Q: The target is a SET domain-containing protein.

Target sequence: MSNKASKKLKLIKHLENDIYCRIGVSKISGVGVIAIRDIPKNTDPFKILNNKNDEIIMLTDKDVAGLDKNVLKIINDFFGSGNKKKKYDVLASGANNINVSFYMNHSDKPNIDIVDDDTSDYYGFRTNRLIKEGEELTIDYSKYEE

Starting minibinder: MRKITLREFLSVLYKNGLSLPEVFTSGRPARDDDGEPVMAFRYKDFTLYFDPNNNKKLWLEED

Structure prediction before any mutation:
Amino acid sequence: MSNKASKKLKLIKHLENDIYCRIGVSKISGVGVIAIRDIPKNTDPFKILNNKNDEIIMLTDKDVAGLDKNVLKIINDFFGSGNKKKKYDVLASGANNINVSFYMNHSDKPNIDIVDDDTSDYYGFRTNRLIKEGEELTIDYSKYEE
Amino acid sequence: MRKITLREFLSVLYKNGLSLPEVFTSGRPARDDDGEPVMAFRYKDFTLYFDPNNNKKLWLEED
């Protein structure tokens, strides 16, 4: 399998499996992070794909046919070519290259936990329960209080 | 400026009634101690610095 074909497969799997949320209107305050589909417990909803982020991969209707409708909407809104030929010029780094996690609001009953991983360049996150489509993703800002 | 953890950053926001969206949309261009571009958010008697692309690059500076 060529290097380009391998990267394309990784991107498609990422779009199928790792895209769960978007920035939207918050019922808590202003802007927040909103689930675009159900998110299972113990999921990292902000998983980053580690391809070179400046590479563009063209996807066709066949490539995107299995994606959730709300993931397709994200692709159309941010990566669409703007013509009716249904071609999508997607960054190889995927759809989580906008740092959506920096838009999570506080809740005393959060549905997201912070994951400390000393081996990672980034803090991770994990859902602590099933989050239904349309729910806001939240963290407890006060958990550092000692 | 003092480098802080995400948890400490969030605690500062909580204690002051601030939210992540508010801070990250209102930041102004600044530089870290190495001269690399970051964002700064001034509030009362302190300033938060952050790299919008790396949630481990966070700092606090108190007056």

A: All structures and binding outcomes here are computed, not measured.

Q: The first step is Lys56Asp. This binder loop lysine hydrogen-bonds to the target backbone at Asp117 and Ser120 and rests against Asp121, Tyr122 and Tyr123. What happens?

A: Predicted affinity is much lower, and no reliable binding pose emerges. Aspartate cannot donate those hydrogen bonds and is probably repelled by the acidic target loop.

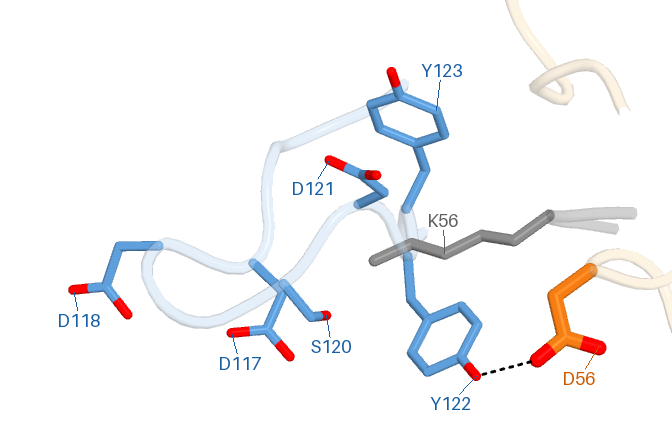
Lys56Asp beside target Asp117, Ser120 and Asp121, with the old side chain gray, the new one orange and target residues blue. In every panel, a dashed line is a polar contact in that particular model; the text counts only contacts that most of the models share.

Q: What about Arg7Glu, in the binder's first helix? The arginine touches target Ile114 and Tyr144 and hydrogen-bonds to the Ile114 backbone.

A: Predicted affinity is higher, making this the baseline, the design that subsequent mutations build on. Glu7 keeps Tyr144 but sits near target Asp116, a like charge. Gains elsewhere may compensate: binder Leu6 forms a backbone hydrogen bond to target Tyr123, while binder Lys15 and Phe24 reach target Glu145 and Asn99, respectively.

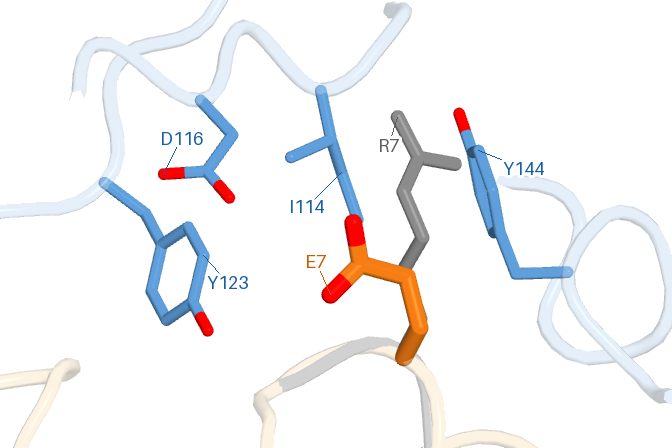
Arg7Glu with target Ile114, Asp116, Tyr123 and Tyr144.

Q: Leu20, in the binder's second helix, lies against target Phe102 and Tyr141, its backbone hydrogen-bonding to the latter. How does Leu20Ile fare?

A: It gives far lower predicted affinity. Ile20 keeps those contacts, but binder Phe24, Thr25 and Leu58 lose target Asn99, Tyr103 and Phe102, respectively. Branching nearer the backbone may shift how the helix sits.

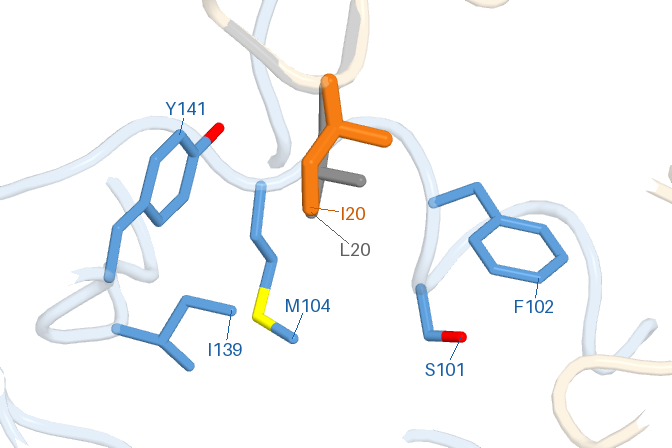
Leu20Ile with target Phe102, Met104 and Tyr141.

Q: And Leu20Pro, at that same contact with Phe102 and Tyr141?

A: Predicted affinity again drops far below the baseline, with no dependable pose. Proline lacks both leucine's reach and a backbone NH, so it may disturb packing and hydrogen bonding.

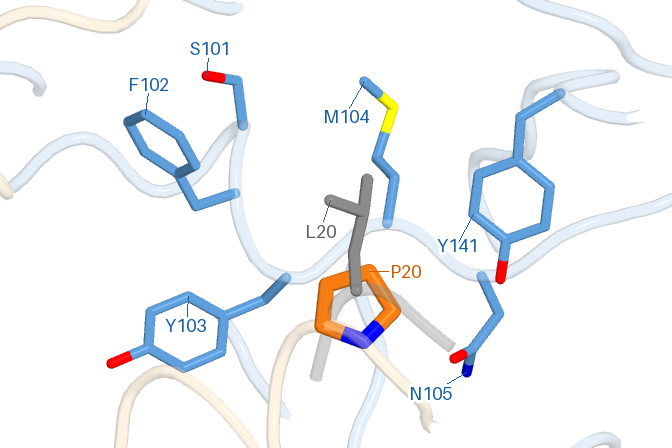
Leu20Pro with target Phe102, Tyr103 and Tyr141.

Q: Tyr14Thr changes a first-helix binder residue that contacts target His106, Tyr141 and Ser142. What follows?

A: Much lower predicted affinity, and the binder cannot be placed with confidence. Threonine is probably too small to cover the ring's footprint.

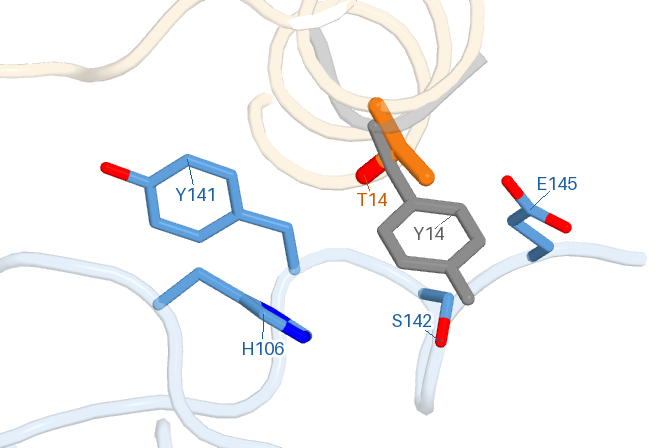
Tyr14Thr with target His106, Tyr141 and Ser142.

Q: In the baseline, binder Lys56 has its original loop contacts plus a salt bridge to target Asp116. What does Lys56Met do?

A: It lowers predicted affinity sharply. Met56 retains only target Tyr123. Together with the aspartate result, this suggests the loop needs lysine's charged tip as well as its length.

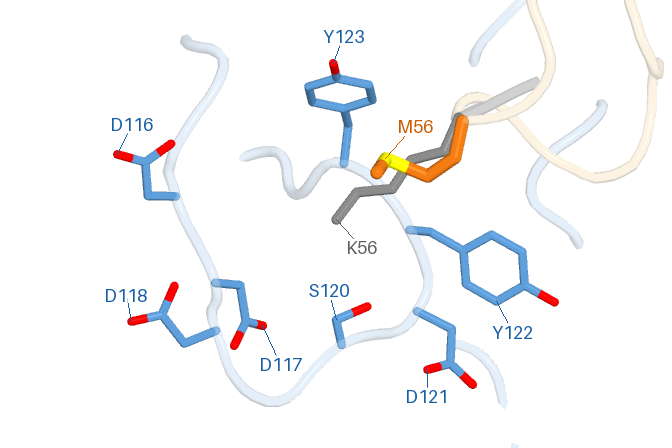
Lys56Met with target Asp116, Asp117, Ser120 and Tyr123.

Q: Next is Pro52Ala+Asn55Gln, in the same binder loop. Pro52 grazes target Asn99 and Phe102; Asn55 contacts target Ile98, Phe102 and Tyr123 and hydrogen-bonds to the Tyr123 backbone.

A: The pair's predicted affinity is much lower, despite new hydrogen bonds from Ala52 to target Asn99 and from Gln55 to target Ser101 and Asp121. Binder Asn54 and Lys56 both lose target Tyr122, suggesting a rearranged loop. Neither mutation can be blamed individually.

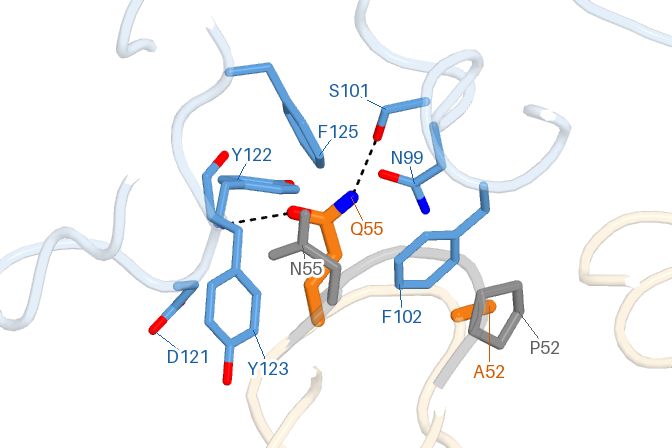
Pro52Ala+Asn55Gln with target Asn99, Ser101, Phe102 and Tyr123.

Q: Binder Leu18, in a loop, only brushes target Tyr141. What comes of Leu18Ile?

A: Predicted affinity falls steeply, and the pose becomes uncertain. So faint a contact doesn't explain this; perhaps leucine supports the turn between the helices.

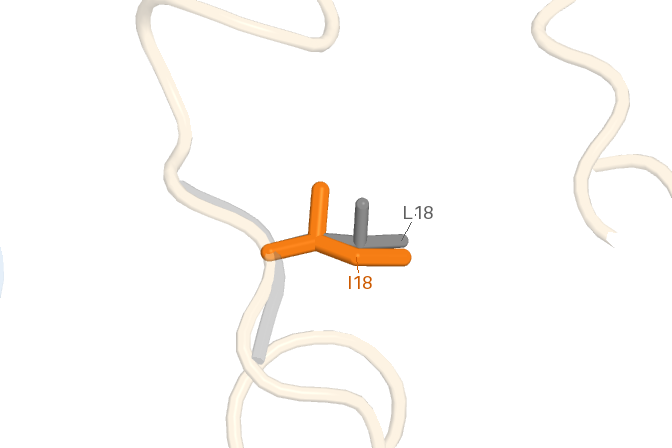
Leu18Ile, with no target residue near enough to draw.

Q: And Leu10Phe, where the binder's first helix meets target Tyr141?

A: This step leaves predicted affinity far lower. Phe10 adds target Ile114 and Ile139, but binder Leu6 loses its hydrogen bond and Lys56 its salt bridge. The larger ring may push the binder out of position.

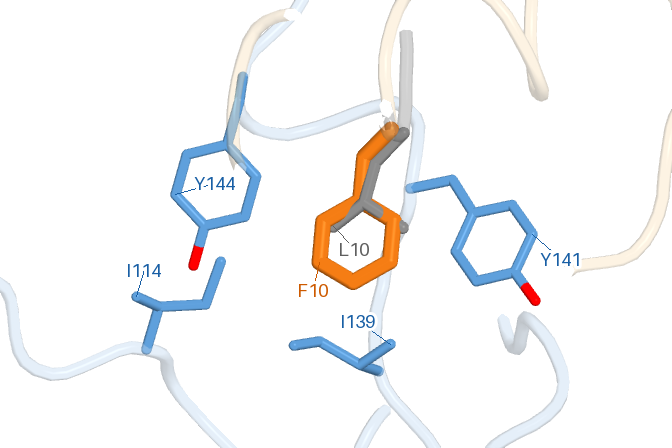
Leu10Phe with target Ile114, Ile139 and Tyr141.

Q: What about Leu6Arg+Tyr14Phe? Binder Leu6 nestles against target Ile114, Tyr123 and Phe125, while Tyr14 covers target His106, Tyr141 and Ser142.

A: Predicted affinity is much lower, with no convincing pose. A charge in that hydrophobic patch could be costly, but this step cannot separate the two mutations.

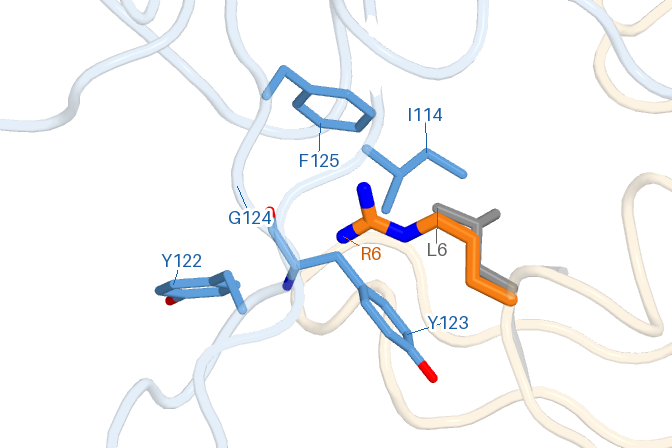
Leu6Arg, laid onto the earlier design's pose, with target Ile114, Tyr123 and Phe125.

Q: Phe9Tyr+Lys57Arg alters the binder's first helix and fourth strand, at positions without steady target contact. What is the result?

A: Higher predicted affinity, so both join Glu7 in the baseline. Neither new residue holds a steady contact either. Binder Leu20 gains target Met104, and binder Pro21 loses target Asn105. The benefit may be indirect and cannot be assigned to one mutation.

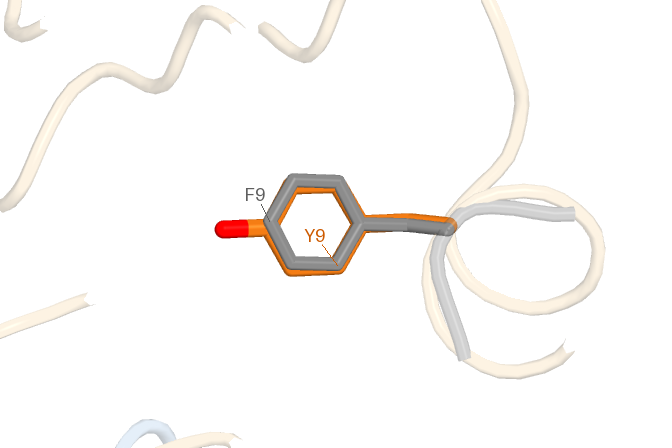
Phe9Tyr, with no target residue close enough to show.

Q: How does Leu18Phe do, at the binder loop position that skims target Tyr141?

A: Predicted affinity ends up far lower, without a trustworthy pose. Since isoleucine also fares badly, leucine's particular shape seems to matter.

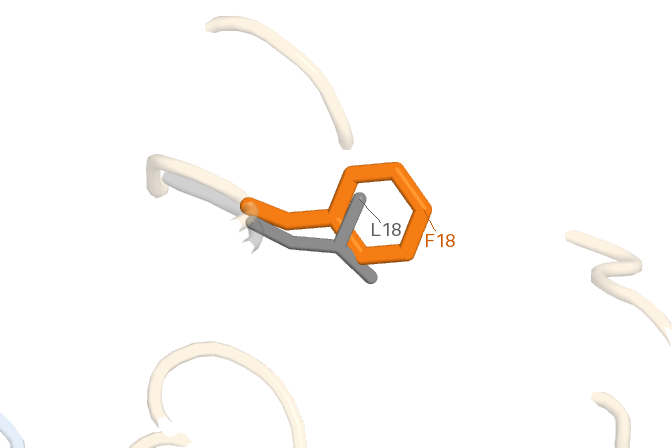
Leu18Phe, with no target residue within drawing range.

Q: And Leu10Phe+Leu58Phe? Binder Leu10 touches target Tyr141, and Leu58, on the binder's fourth strand, touches target Phe102.

A: Together they give much lower predicted affinity. Phe58 keeps its contact and Phe10 adds target Ile114, Ile139 and Tyr144, but binder Leu6 loses target Phe125 and its hydrogen bond to Tyr123. This resembles Leu10Phe alone, leaving the effect of Phe58 unclear.

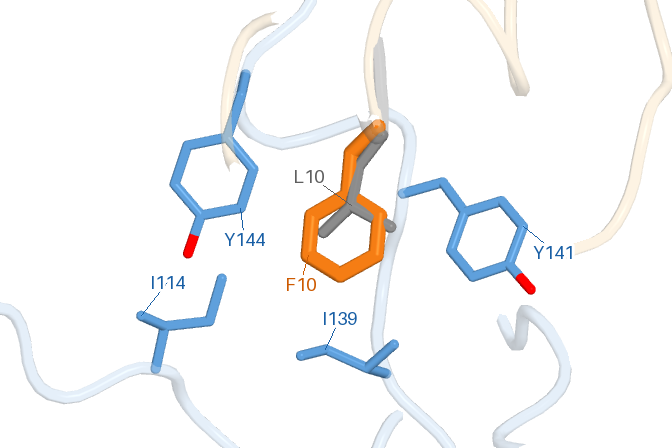
Leu10Phe with target Ile114, Ile139, Tyr141 and Tyr144.

Q: Glu7Arg restores the binder's original residue where glutamate touches target Tyr144 and sits near Asp116. Which way does it go?

A: Predicted affinity is lower, even though Arg7 forms a salt bridge with Asp116. Binder Leu6 loses the hydrogen bond that arrived with Glu7, suggesting that the seating of the helix outweighs local charge pairing.

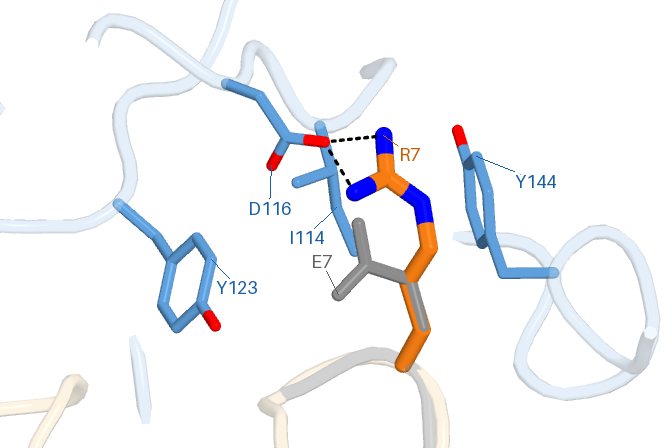
Glu7Arg with target Asp116, Tyr123 and Tyr144.

Q: Thr25, in the binder's second helix, leans on target Tyr103. What does Thr25Phe bring?

A: Lower predicted affinity than the baseline. Phe25 still touches Tyr103, binder Pro21 gains target Val31, and binder Asn55 hydrogen-bonds to target Ser101. These contacts don't account for the decline.

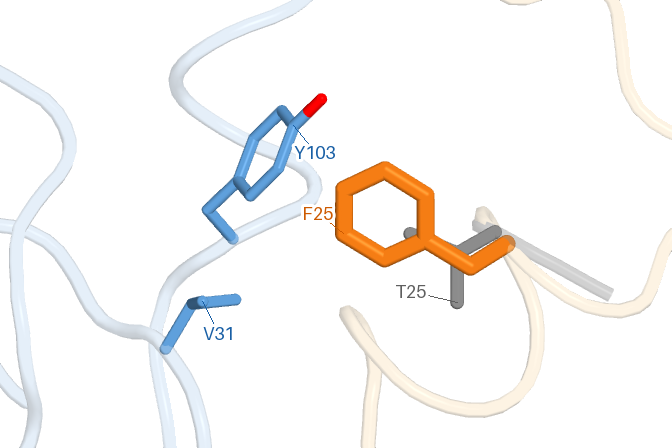
Thr25Phe with target Val31 and Tyr103.

Q: What of Tyr14Phe alone, removing the hydroxyl from the binder ring against target His106, Tyr141 and Ser142?

A: Predicted affinity comes out far lower. Phe14 keeps those neighbors and adds target Glu145, so the contacts offer no explanation. With the threonine result, it suggests that the whole tyrosine side chain matters.

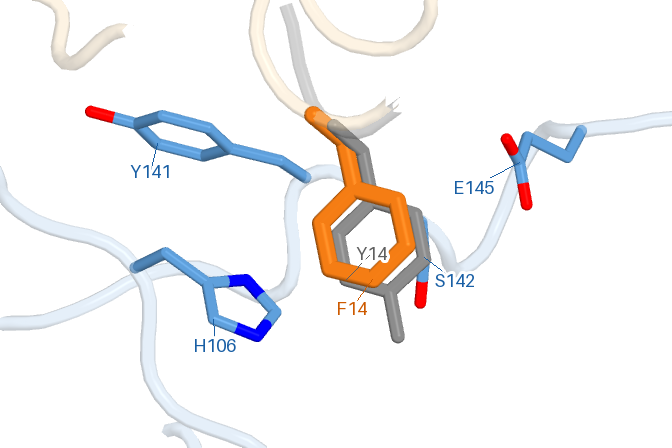
Tyr14Phe with target His106, Tyr141, Ser142 and Glu145.

Q: Binder loop residue Asn54 rests on target Tyr122. How about Asn54Val?

A: The mutation lowers predicted affinity greatly. Val54 keeps Tyr122, and binder Asn55 now touches it too. The cause is unclear, though the loop may need a backbone shape that asparagine adopts more easily.

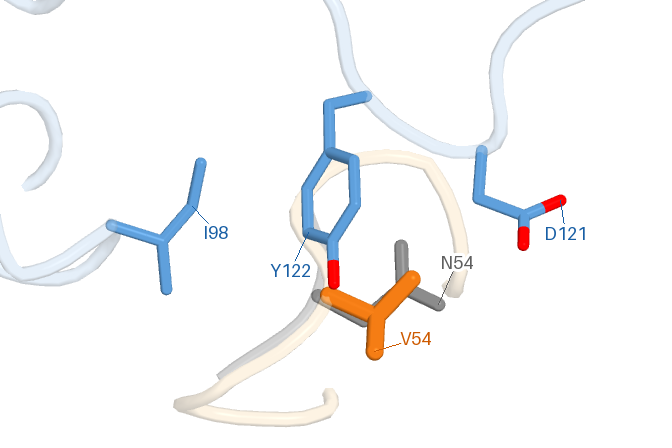
Asn54Val with target Ile98, Asp121 and Tyr122.

Q: And Leu6Phe+Glu7Arg? Binder Leu6 contacts target Ile114, Tyr123 and Phe125, while Glu7 lies by target Tyr144 and Asp116.

A: Predicted affinity is much lower. Phe6 adds target Phe102 and Arg7 pairs with Asp116, but the backbone hydrogen bond to Tyr123 disappears. Glu7Arg alone costs less, so the bulkier Phe6 probably adds a penalty.

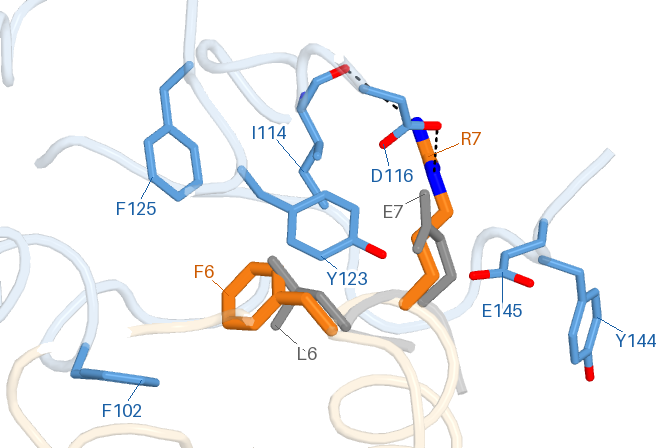
Leu6Phe+Glu7Arg with target Phe102, Ile114, Asp116 and Tyr123.

Q: Which design comes out best overall?

A: The one carrying Arg7Glu+Phe9Tyr+Lys57Arg, with a confidently modelled interface and much higher predicted affinity than the start.

Final sequence: MRKITLEEYLSVLYKNGLSLPEVFTSGRPARDDDGEPVMAFRYKDFTLYFDPNNNKRLWLEED

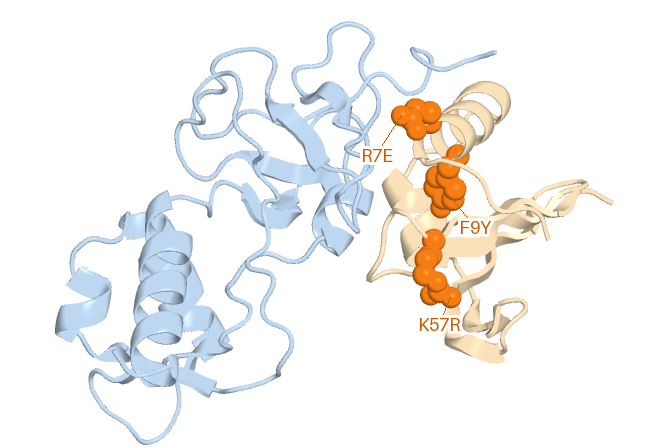
The final complex, with the target pale blue, the binder pale orange and the mutated side chains as orange spheres.

Q: So what does this target want from a binder?

A: The predictions favor leucines on its hydrophobic surface: binder Leu6 against target Ile114, Tyr123 and Phe125, Leu10 against Tyr141, and Leu20 against Phe102, Met104 and Tyr141. They also favor a tyrosine at binder position 14 beside target His106, and a positive Lys56 at the acidic target loop, with binder Pro52, Asn54 and Asn55 left intact. Elsewhere on the binder, they prefer Glu7 to arginine, keep Leu18 and Thr25, and favor Tyr9 and Arg57 as a pair.

They disfavor phenylalanine at binder positions 10 and 25 and probably 6, reshaping the leucines at 18 or 20, and removing the Tyr14 hydroxyl or the Lys56 charge. Extra contacts often accompany lower predicted affinity here, so preserving the existing fit appears to matter more than adding to it.